# Side chain by side chain: a minibinder for a hemerythrin-like protein

The target is a hemerythrin-like domain-containing protein from a Betaproteobacteria bacterium, possibly a single domain: MMPEHKALDAIELLLQDHRELEALLSEFEFLRKNHRQTDRVIANTCAELRMHDTLEASIFYAAVRDAADDDQTDRLVSDAEIEHDDILELVEQVESAPTDDPQRDAHFARLVTRVRAHVLSDETERFPMVKRVRRLDLETVTATMKKRKSALMTAMESGQM

The starting binder has 63 residues: SESRYDLFYELLERFDQTADDDAAGGDPPSDDEVETFFSLLRAFANSDDPNAVQEILDFIRSL

Modelled complex:
Amino acid sequence: MMPEHKALDAIELLLQDHRELEALLSEFEFLRKNHRQTDRVIANTCAELRMHDTLEASIFYAAVRDAADDDQTDRLVSDAEIEHDDILELVEQVESAPTDDPQRDAHFARLVTRVRAHVLSDETERFPMVKRVRRLDLETVTATMKKRKSALMTAMESGQM
Amino acid sequence: SESRYDLFYELLERFDQTADDDAAGGDPPSDDEVETFFSLLRAFANSDDPNAVQEILDFIRSL
């Protein structure tokens, strides 16, 4: 019997996503620096970013906004939503570009910068604030995010997108 | 968390040296070896397994 049982919560799930993303971004930078093919890492990162957006913006921050009762929390959530919209627009641009576009890696490098800035703001500013939102039902949010993540991963692994 | 990112970047730097400097006369990592390294690194990023770091170090040494 384990003496301690740790359960993941919504913030820990997002921190795991952020570490996955950072590994992918670092892989892209390695491949580009060494003049290797970047097609697979770009595709994987874009898919991961779409899943992360669904969990973080559509579930997590939506729940934070619903629980919030102050302007500072609303502003921080709005900033995160704007950042997610900007990131998804860049994802769309990268996915729409021809694979032989000589500027594709440069376009994706701009996305890398945006994702890292977003992750930094989440981890240093927004997540600490979210921990202080008393009305937030973190247990329910966590369960909803886990269920949605499992469904998204199953759809992606089956080759449906 | 802080030490996890520190270890992450240390492992990345060690692997990066194998690609940049083949002064030992060996070939740079193959595409499959690069893919394997980054797959291991991603698994390490979210793992509590104390053997994960050693697995990556052993892989790097095998190159």

Two binder helices cover a mostly helical site. The target offers hydrophobic Ala23, Leu24 and Phe30 among charged residues, including Arg19, Glu20 and Glu22 at one end and Lys33, Arg36 and Arg40 at the other.

Nothing here is measured: all structures and binding effects are model predictions. Each step makes four simultaneous swaps in the incumbent, the best binder so far, so no swap's effect is isolated.

## Step 1

Q: What do F8N, F15L, D16E and P28D do? Binder Phe8 touches target Glu22, Ala23 and Ser26; the others meet target Phe30, Lys33 and, faintly, Arg36, respectively.

A: They are predicted to destabilize the complex. Binder Leu15 and Glu16 keep their partners, but Asn8 has none, so lost aromatic packing is the likely cost.

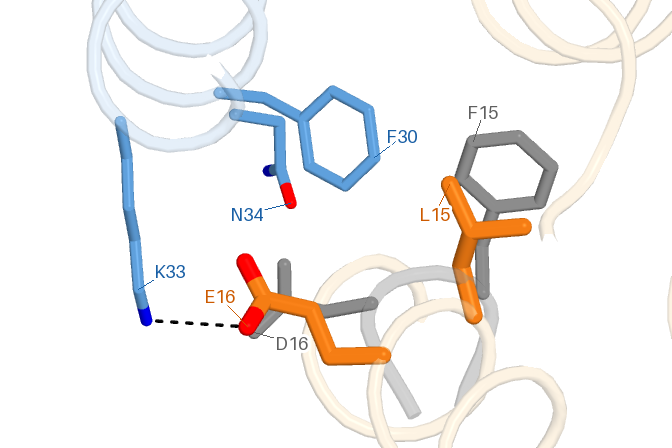
D16E and F15L (old side chains gray, new orange) beside target Phe30 and Lys33 (blue). The close-ups each come from a single predicted structure, whose polar contacts are dashed; the text follows the consensus of the predictions, so the two can differ.

## Step 2

Q: What about D16E, D20R, P29F and F38W? Binder Asp16 pairs with target Lys33, which Asp20 grazes; binder Pro29 and Phe38 meet target Arg36 and Glu27/Phe30, respectively.

A: Strong destabilization is predicted. Binder Trp38 adds target Ser26, but the salt bridge disappears, and binder Arg20 probably repels target Lys33.

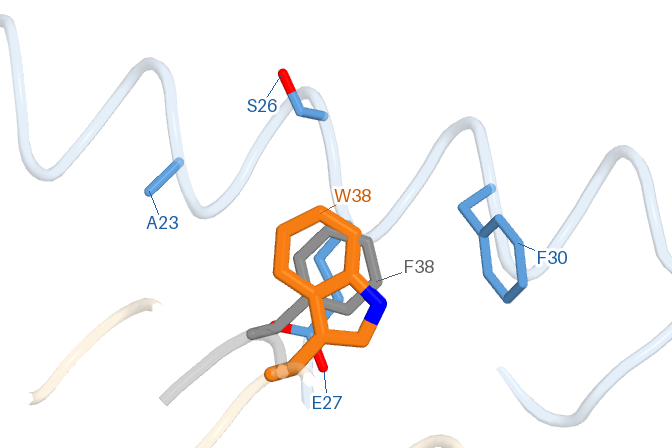
F38W beside target Ser26, Glu27 and Phe30.

## Step 3

Q: How do F15M, D31G, R42H and A45P fare? The originals contact target Phe30, Arg36, Glu20/Ala23/Leu24 and Arg19, respectively.

A: They are predicted to destabilize the complex greatly. Glycine forfeits the salt bridge to target Arg36, while proline loses target Arg19 and may distort the binder's helix.

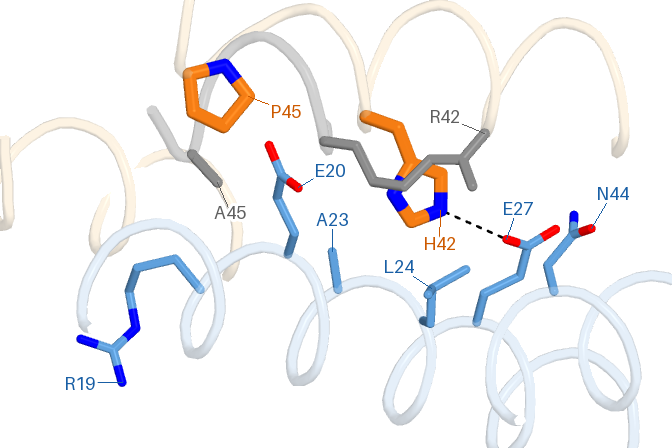
R42H and A45P near target Arg19, Leu24 and Glu27.

## Step 4

Q: What follows from Y5N, L12E, E35K and R42H? In order, the originals touch target Arg19/Glu22, Ser26 (lightly), Arg40 and Glu20/Ala23/Leu24.

A: The modelled complex is much less stable. Binder Glu12 replaces Asp16 as target Lys33's partner, Asn5 loses contact, and binder Lys35 likely repels target Arg40.

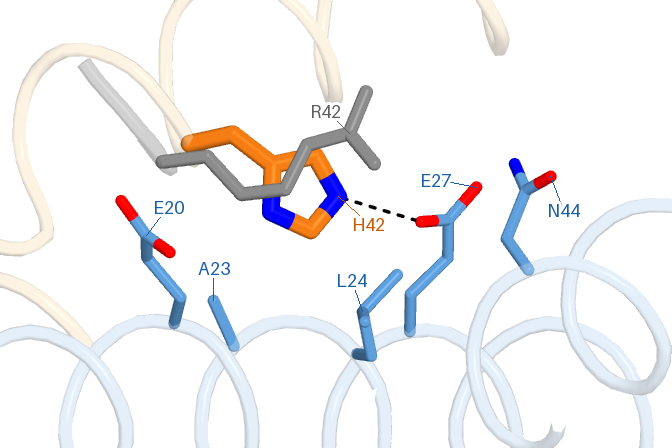
R42H near target Glu20, Ala23 and Leu24.

## Step 5

Q: What do R4P, Y5E, L40R and N46Q do? Binder Arg4, Tyr5 and Asn46 all touch target Arg19; binder Leu40 has no steady partner.

A: They are predicted to stabilize the complex, and this becomes the incumbent. Binder Gln46 hydrogen-bonds to target Glu20, and Pro4 removes a positive charge beside target Arg19. These gains may outweigh placing binder Glu5 near target Glu123.

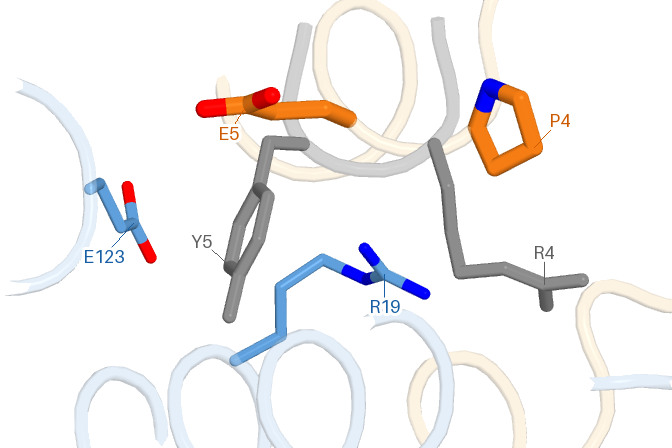
Y5E and R4P near target Arg19 and Glu123, with the old binder overlaid on the new pose.

## Step 6

Q: How about Y9F, D21N, A45G and Q46L? The originals meet target Glu22, Asn34 (faintly), Arg19/Glu20 and Gln16/Glu20, respectively.

A: The prediction is destabilization. Binder Leu46 cannot keep the side-chain hydrogen bond to target Glu20, and Gly45 gives up packing; either could be responsible.

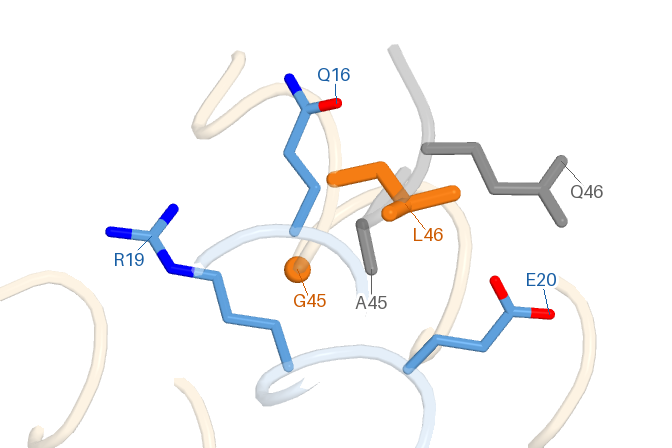
Q46L and A45G beside target Gln16, Arg19 and Glu20.

## Step 7

Q: What happens with D21S, V34W, F38H and L41M? Binder Val34 and Phe38 share target Phe30; the first and last positions graze target Asn34 and touch Ala23.

A: Severe destabilization is predicted, with no reliable binding arrangement. Tryptophan may crowd the hydrophobic patch, but there are no contacts to check.

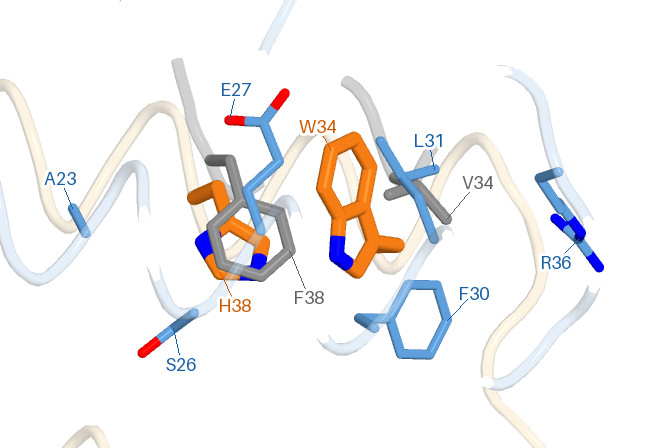
F38H and V34W around target Phe30.

## Step 8

Q: What do E5K, D16L, G25S and S47T do? Binder Glu5 sits near like-charged target Glu123; the other three lack steady contacts.

A: They are predicted to stabilize the complex, and all carry forward. Binder Lys5 forms a salt bridge with target Glu123, binder Leu16 rests on target Phe30, and binder Asp48 gains a hydrogen bond to target Gln16. Turning repulsion into attraction and covering more of the ring probably both help.

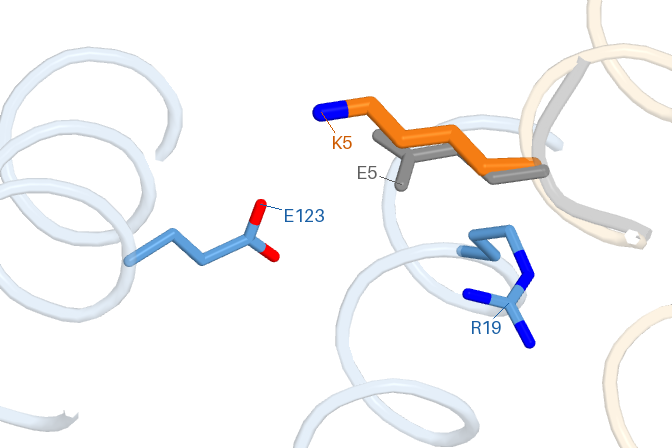
E5K beside target Arg19 and Glu123.

## Step 9

Q: What about F8Y, L16I, L41E and R42K? The originals touch target Arg19/Glu22/Ala23, Phe30, Ala23 and Leu24/Glu48, respectively.

A: The model predicts heavy destabilization and cannot place the binder confidently. Putting glutamate's charge against nonpolar target Ala23 is one possible cause.

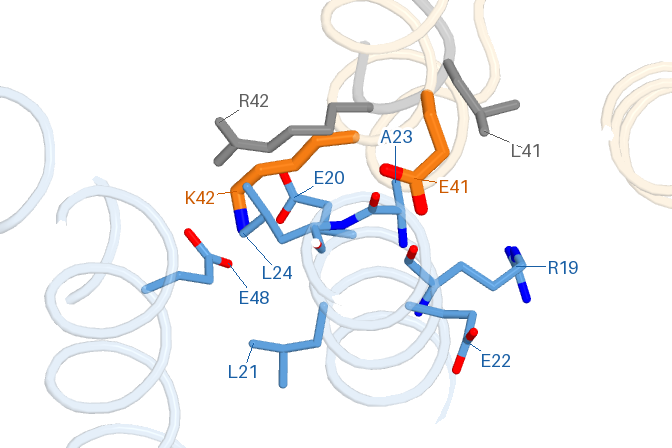
R42K and L41E overlaid on the earlier pose, near target Ala23, Leu24 and Glu48.

## Step 10

Q: How do P4A, P29L, V34E and A45H fare? In order, the originals meet target Arg19 (lightly), Arg36, Phe30 and Arg19/Glu20.

A: They are predicted to destabilize the complex sharply, although binder Glu34 pairs with target Arg36. Charge against target Phe30 may be costly, and binder Asp48 loses its links to target Gln16 and Arg19.

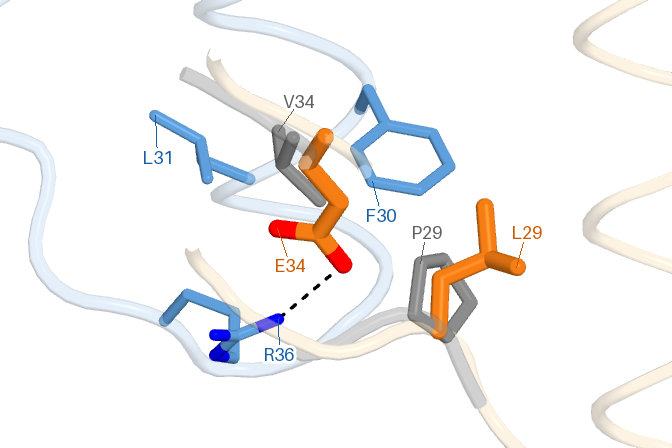
V34E and P29L near target Phe30 and Arg36.

## Step 11

Q: What comes of F15Y, F38A, A45M and D48E? Both binder phenylalanines touch target Phe30; the other two positions contact target Arg19.

A: Predicted stability falls steeply, and no dependable pose emerges. Shrinking binder Phe38 to alanine plausibly hollows out the interface's center.

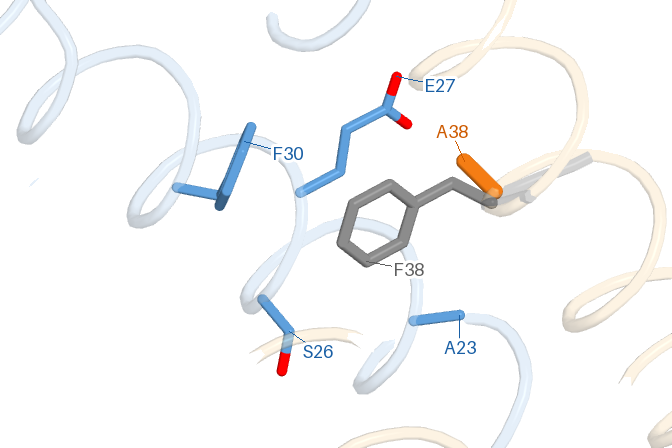
F38A overlaid on the earlier pose, beside target Ser26, Glu27 and Phe30.

## Step 12

Q: What do P29Y, E35F, F38Q and L41Q do? The originals engage target Arg36, Arg40, Ser26/Glu27/Phe30 and Ala23, respectively.

A: They are predicted to destabilize the complex strongly, leaving its geometry uncertain. Two polar glutamines are probably poor substitutes for hydrophobic packing.

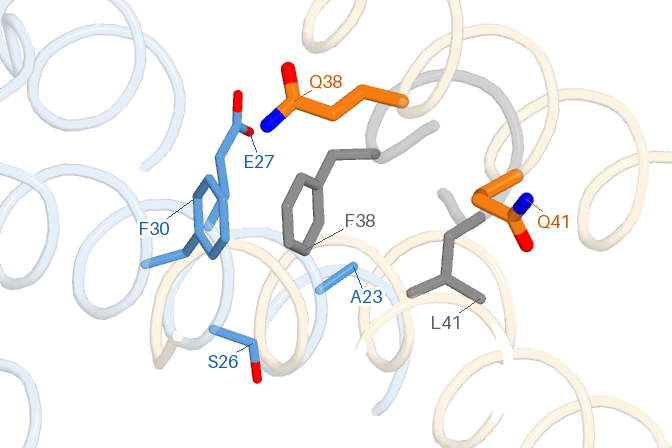
F38Q and L41Q overlaid on the earlier pose, near target Ala23 and Phe30.

## Step 13

Q: How about L16D, D31E, E35F and D48I? Binder Leu16 covers target Phe30; the three acids pair with target Arg36, Arg40 and Arg19.

A: A large destabilization is predicted. The binder shifts, Asp16 leaves the ring, and all three original salt bridges go. A new one from binder Asp32 to target Arg40 apparently cannot compensate.

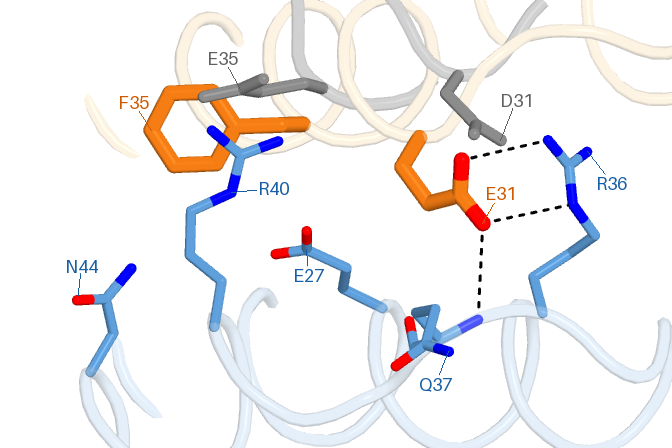
D31E and E35F near target Arg36, Gln37 and Arg40.

## Step 14

Q: What happens with K5Q, F8D, Y9K and F38Y? The first three positions cluster around target Arg19 and Glu22; the fourth spans target Ser26, Glu27 and Phe30.

A: The computed complex is far less stable. The binder shifts and its first three swapped residues disengage. Binder Tyr38 hydrogen-bonds to target Ser26 but leaves Phe30, probably a poor trade.

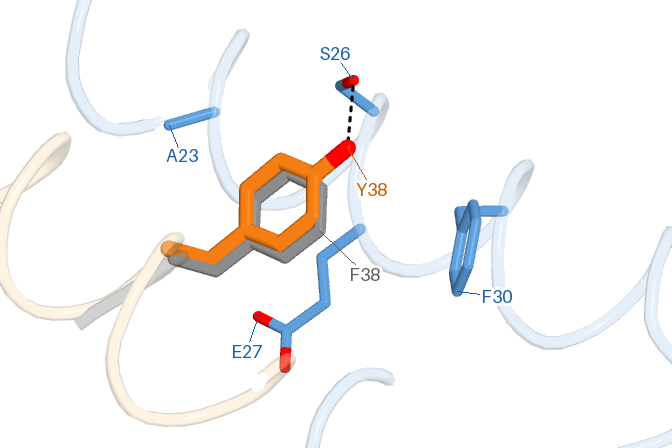
F38Y beside target Ala23, Ser26, Glu27 and Phe30.

## Step 15

Q: What follows from F8Q, D31T, F38L and D48E? The binder's two rings cover the target from Arg19 to Phe30; the acids pair with target Arg36 and Arg19.

A: They are predicted to destabilize the complex greatly. The binder adopts a different pose, with its Leu38 against target Ala117 and Leu120, suggesting too few original anchors survive.

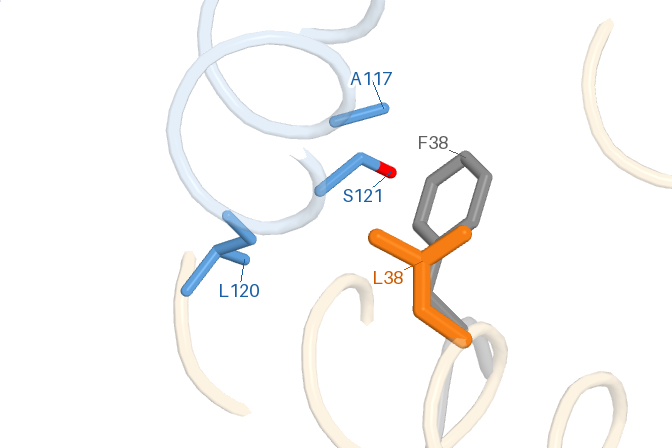
F38L near target Ala117 and Leu120, with the old binder overlaid on the new pose.

## Step 16

Q: What do F8V, D20E, D31A and V34I do? The originals contact target Arg19/Glu22/Ala23, Lys33, Arg36 and Phe30, respectively.

A: Strong destabilization is predicted. Binder Val8 reaches only target Arg19, and salt bridges to target Lys33, Arg36 and Arg19 vanish, likely outweighing binder Ile34's extra packing.

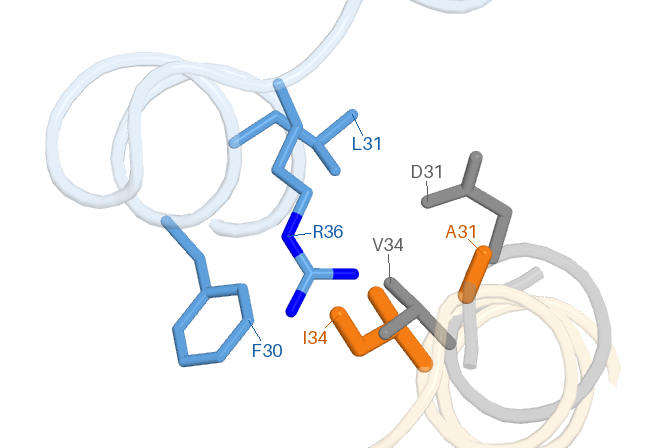
V34I and D31A near target Phe30 and Arg36.

## Step 17

Q: How do F15L, A19L, E35D and L41H fare? Binder Phe15 and Ala19 touch target Phe30; the others meet target Arg40 and Ala23.

A: The complex is predicted to be greatly destabilized. Without a trustworthy pose, contacts cannot explain why.

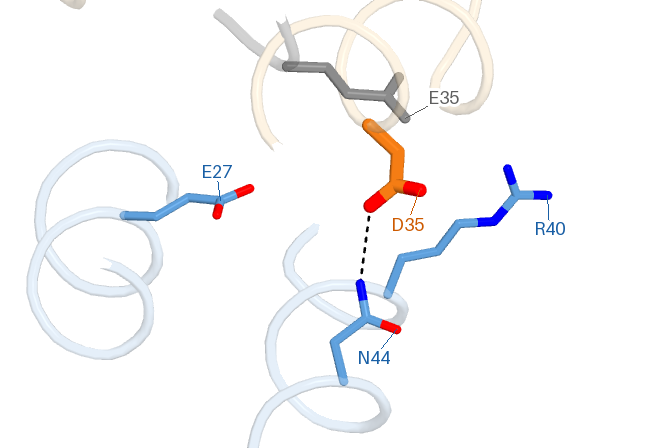
E35D near target Glu27, Arg40 and Asn44.

## Step 18

Q: What about P29E, V34Y, E35D and R42V? In order, the originals engage target Arg36, Phe30, Arg40 and Leu24/Glu48.

A: Severe destabilization is predicted, with the binder's placement unresolved. Its shorter Asp35 might miss a salt bridge, and Val42 cannot form one.

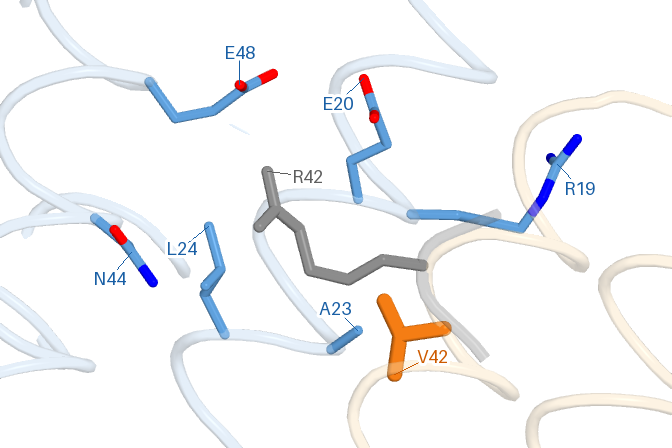
R42V overlaid on the earlier pose, near target Leu24 and Glu48.

## Step 19

Q: What comes of F8G, A19Y, E35Q and Q46H? The originals touch target Arg19/Glu22/Ala23, Phe30, Arg40 and Glu20, respectively.

A: They are predicted to destabilize the complex. Binder Tyr19, Gln35 and His46 hydrogen-bond to target Arg36, Arg40 and Glu20, but this seemingly does not repay losing the binder's Phe8 packing and its Glu35 and Asp48 salt bridges.

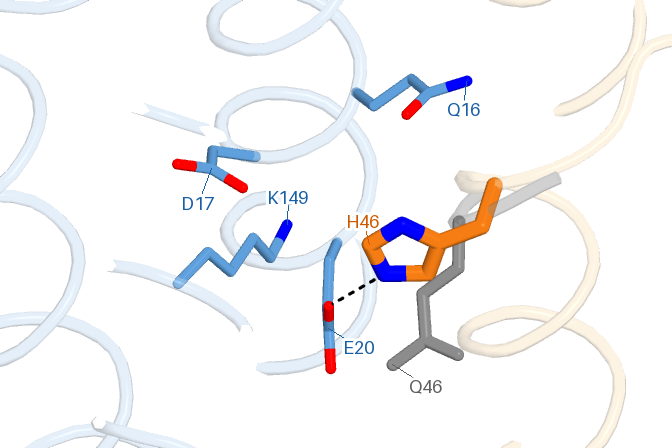
Q46H beside target Gln16 and Glu20.

## What this target wants

The best design comes from step 8, and its predicted complex is far more stable than the starting one. It carries R4P, Y5K, D16L, G25S, L40R, N46Q and S47T: SESPKDLFYELLERFLQTADDDAASGDPPSDDEVETFFSRLRAFAQTDDPNAVQEILDFIRSL

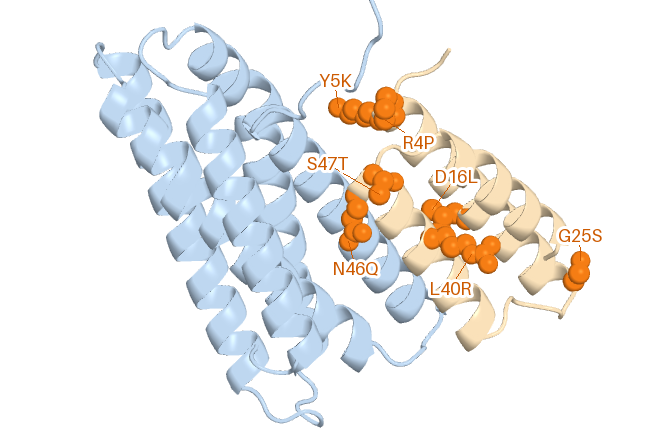
The final complex, with the target pale blue, the binder pale orange and changed side chains as orange spheres.

The predictions favor a hydrophobic center. Binder Phe15, Leu16, Ala19, Val34 and Phe38 surround target Phe30, while binder Phe8 and Leu41 cover target Ala23. Every variant replacing binder Phe8, Val34, Phe38 or Leu41 fares worse, though always alongside other swaps.

Around that center, they favor complementary charges. Binder Asp20, Asp31, Glu35 and Asp48 pair with target Lys33, Arg36, Arg40 and Arg19, and binder Lys5 and Arg42 with target Glu123 and Glu48. Near target Glu20, the binder's small Ala45 and hydrogen-bonding Gln46 fit well.

The modelled results argue against shrinking the central rings, putting polar groups on the hydrophobic patch, facing like charges or trading away salt bridges for extra contacts.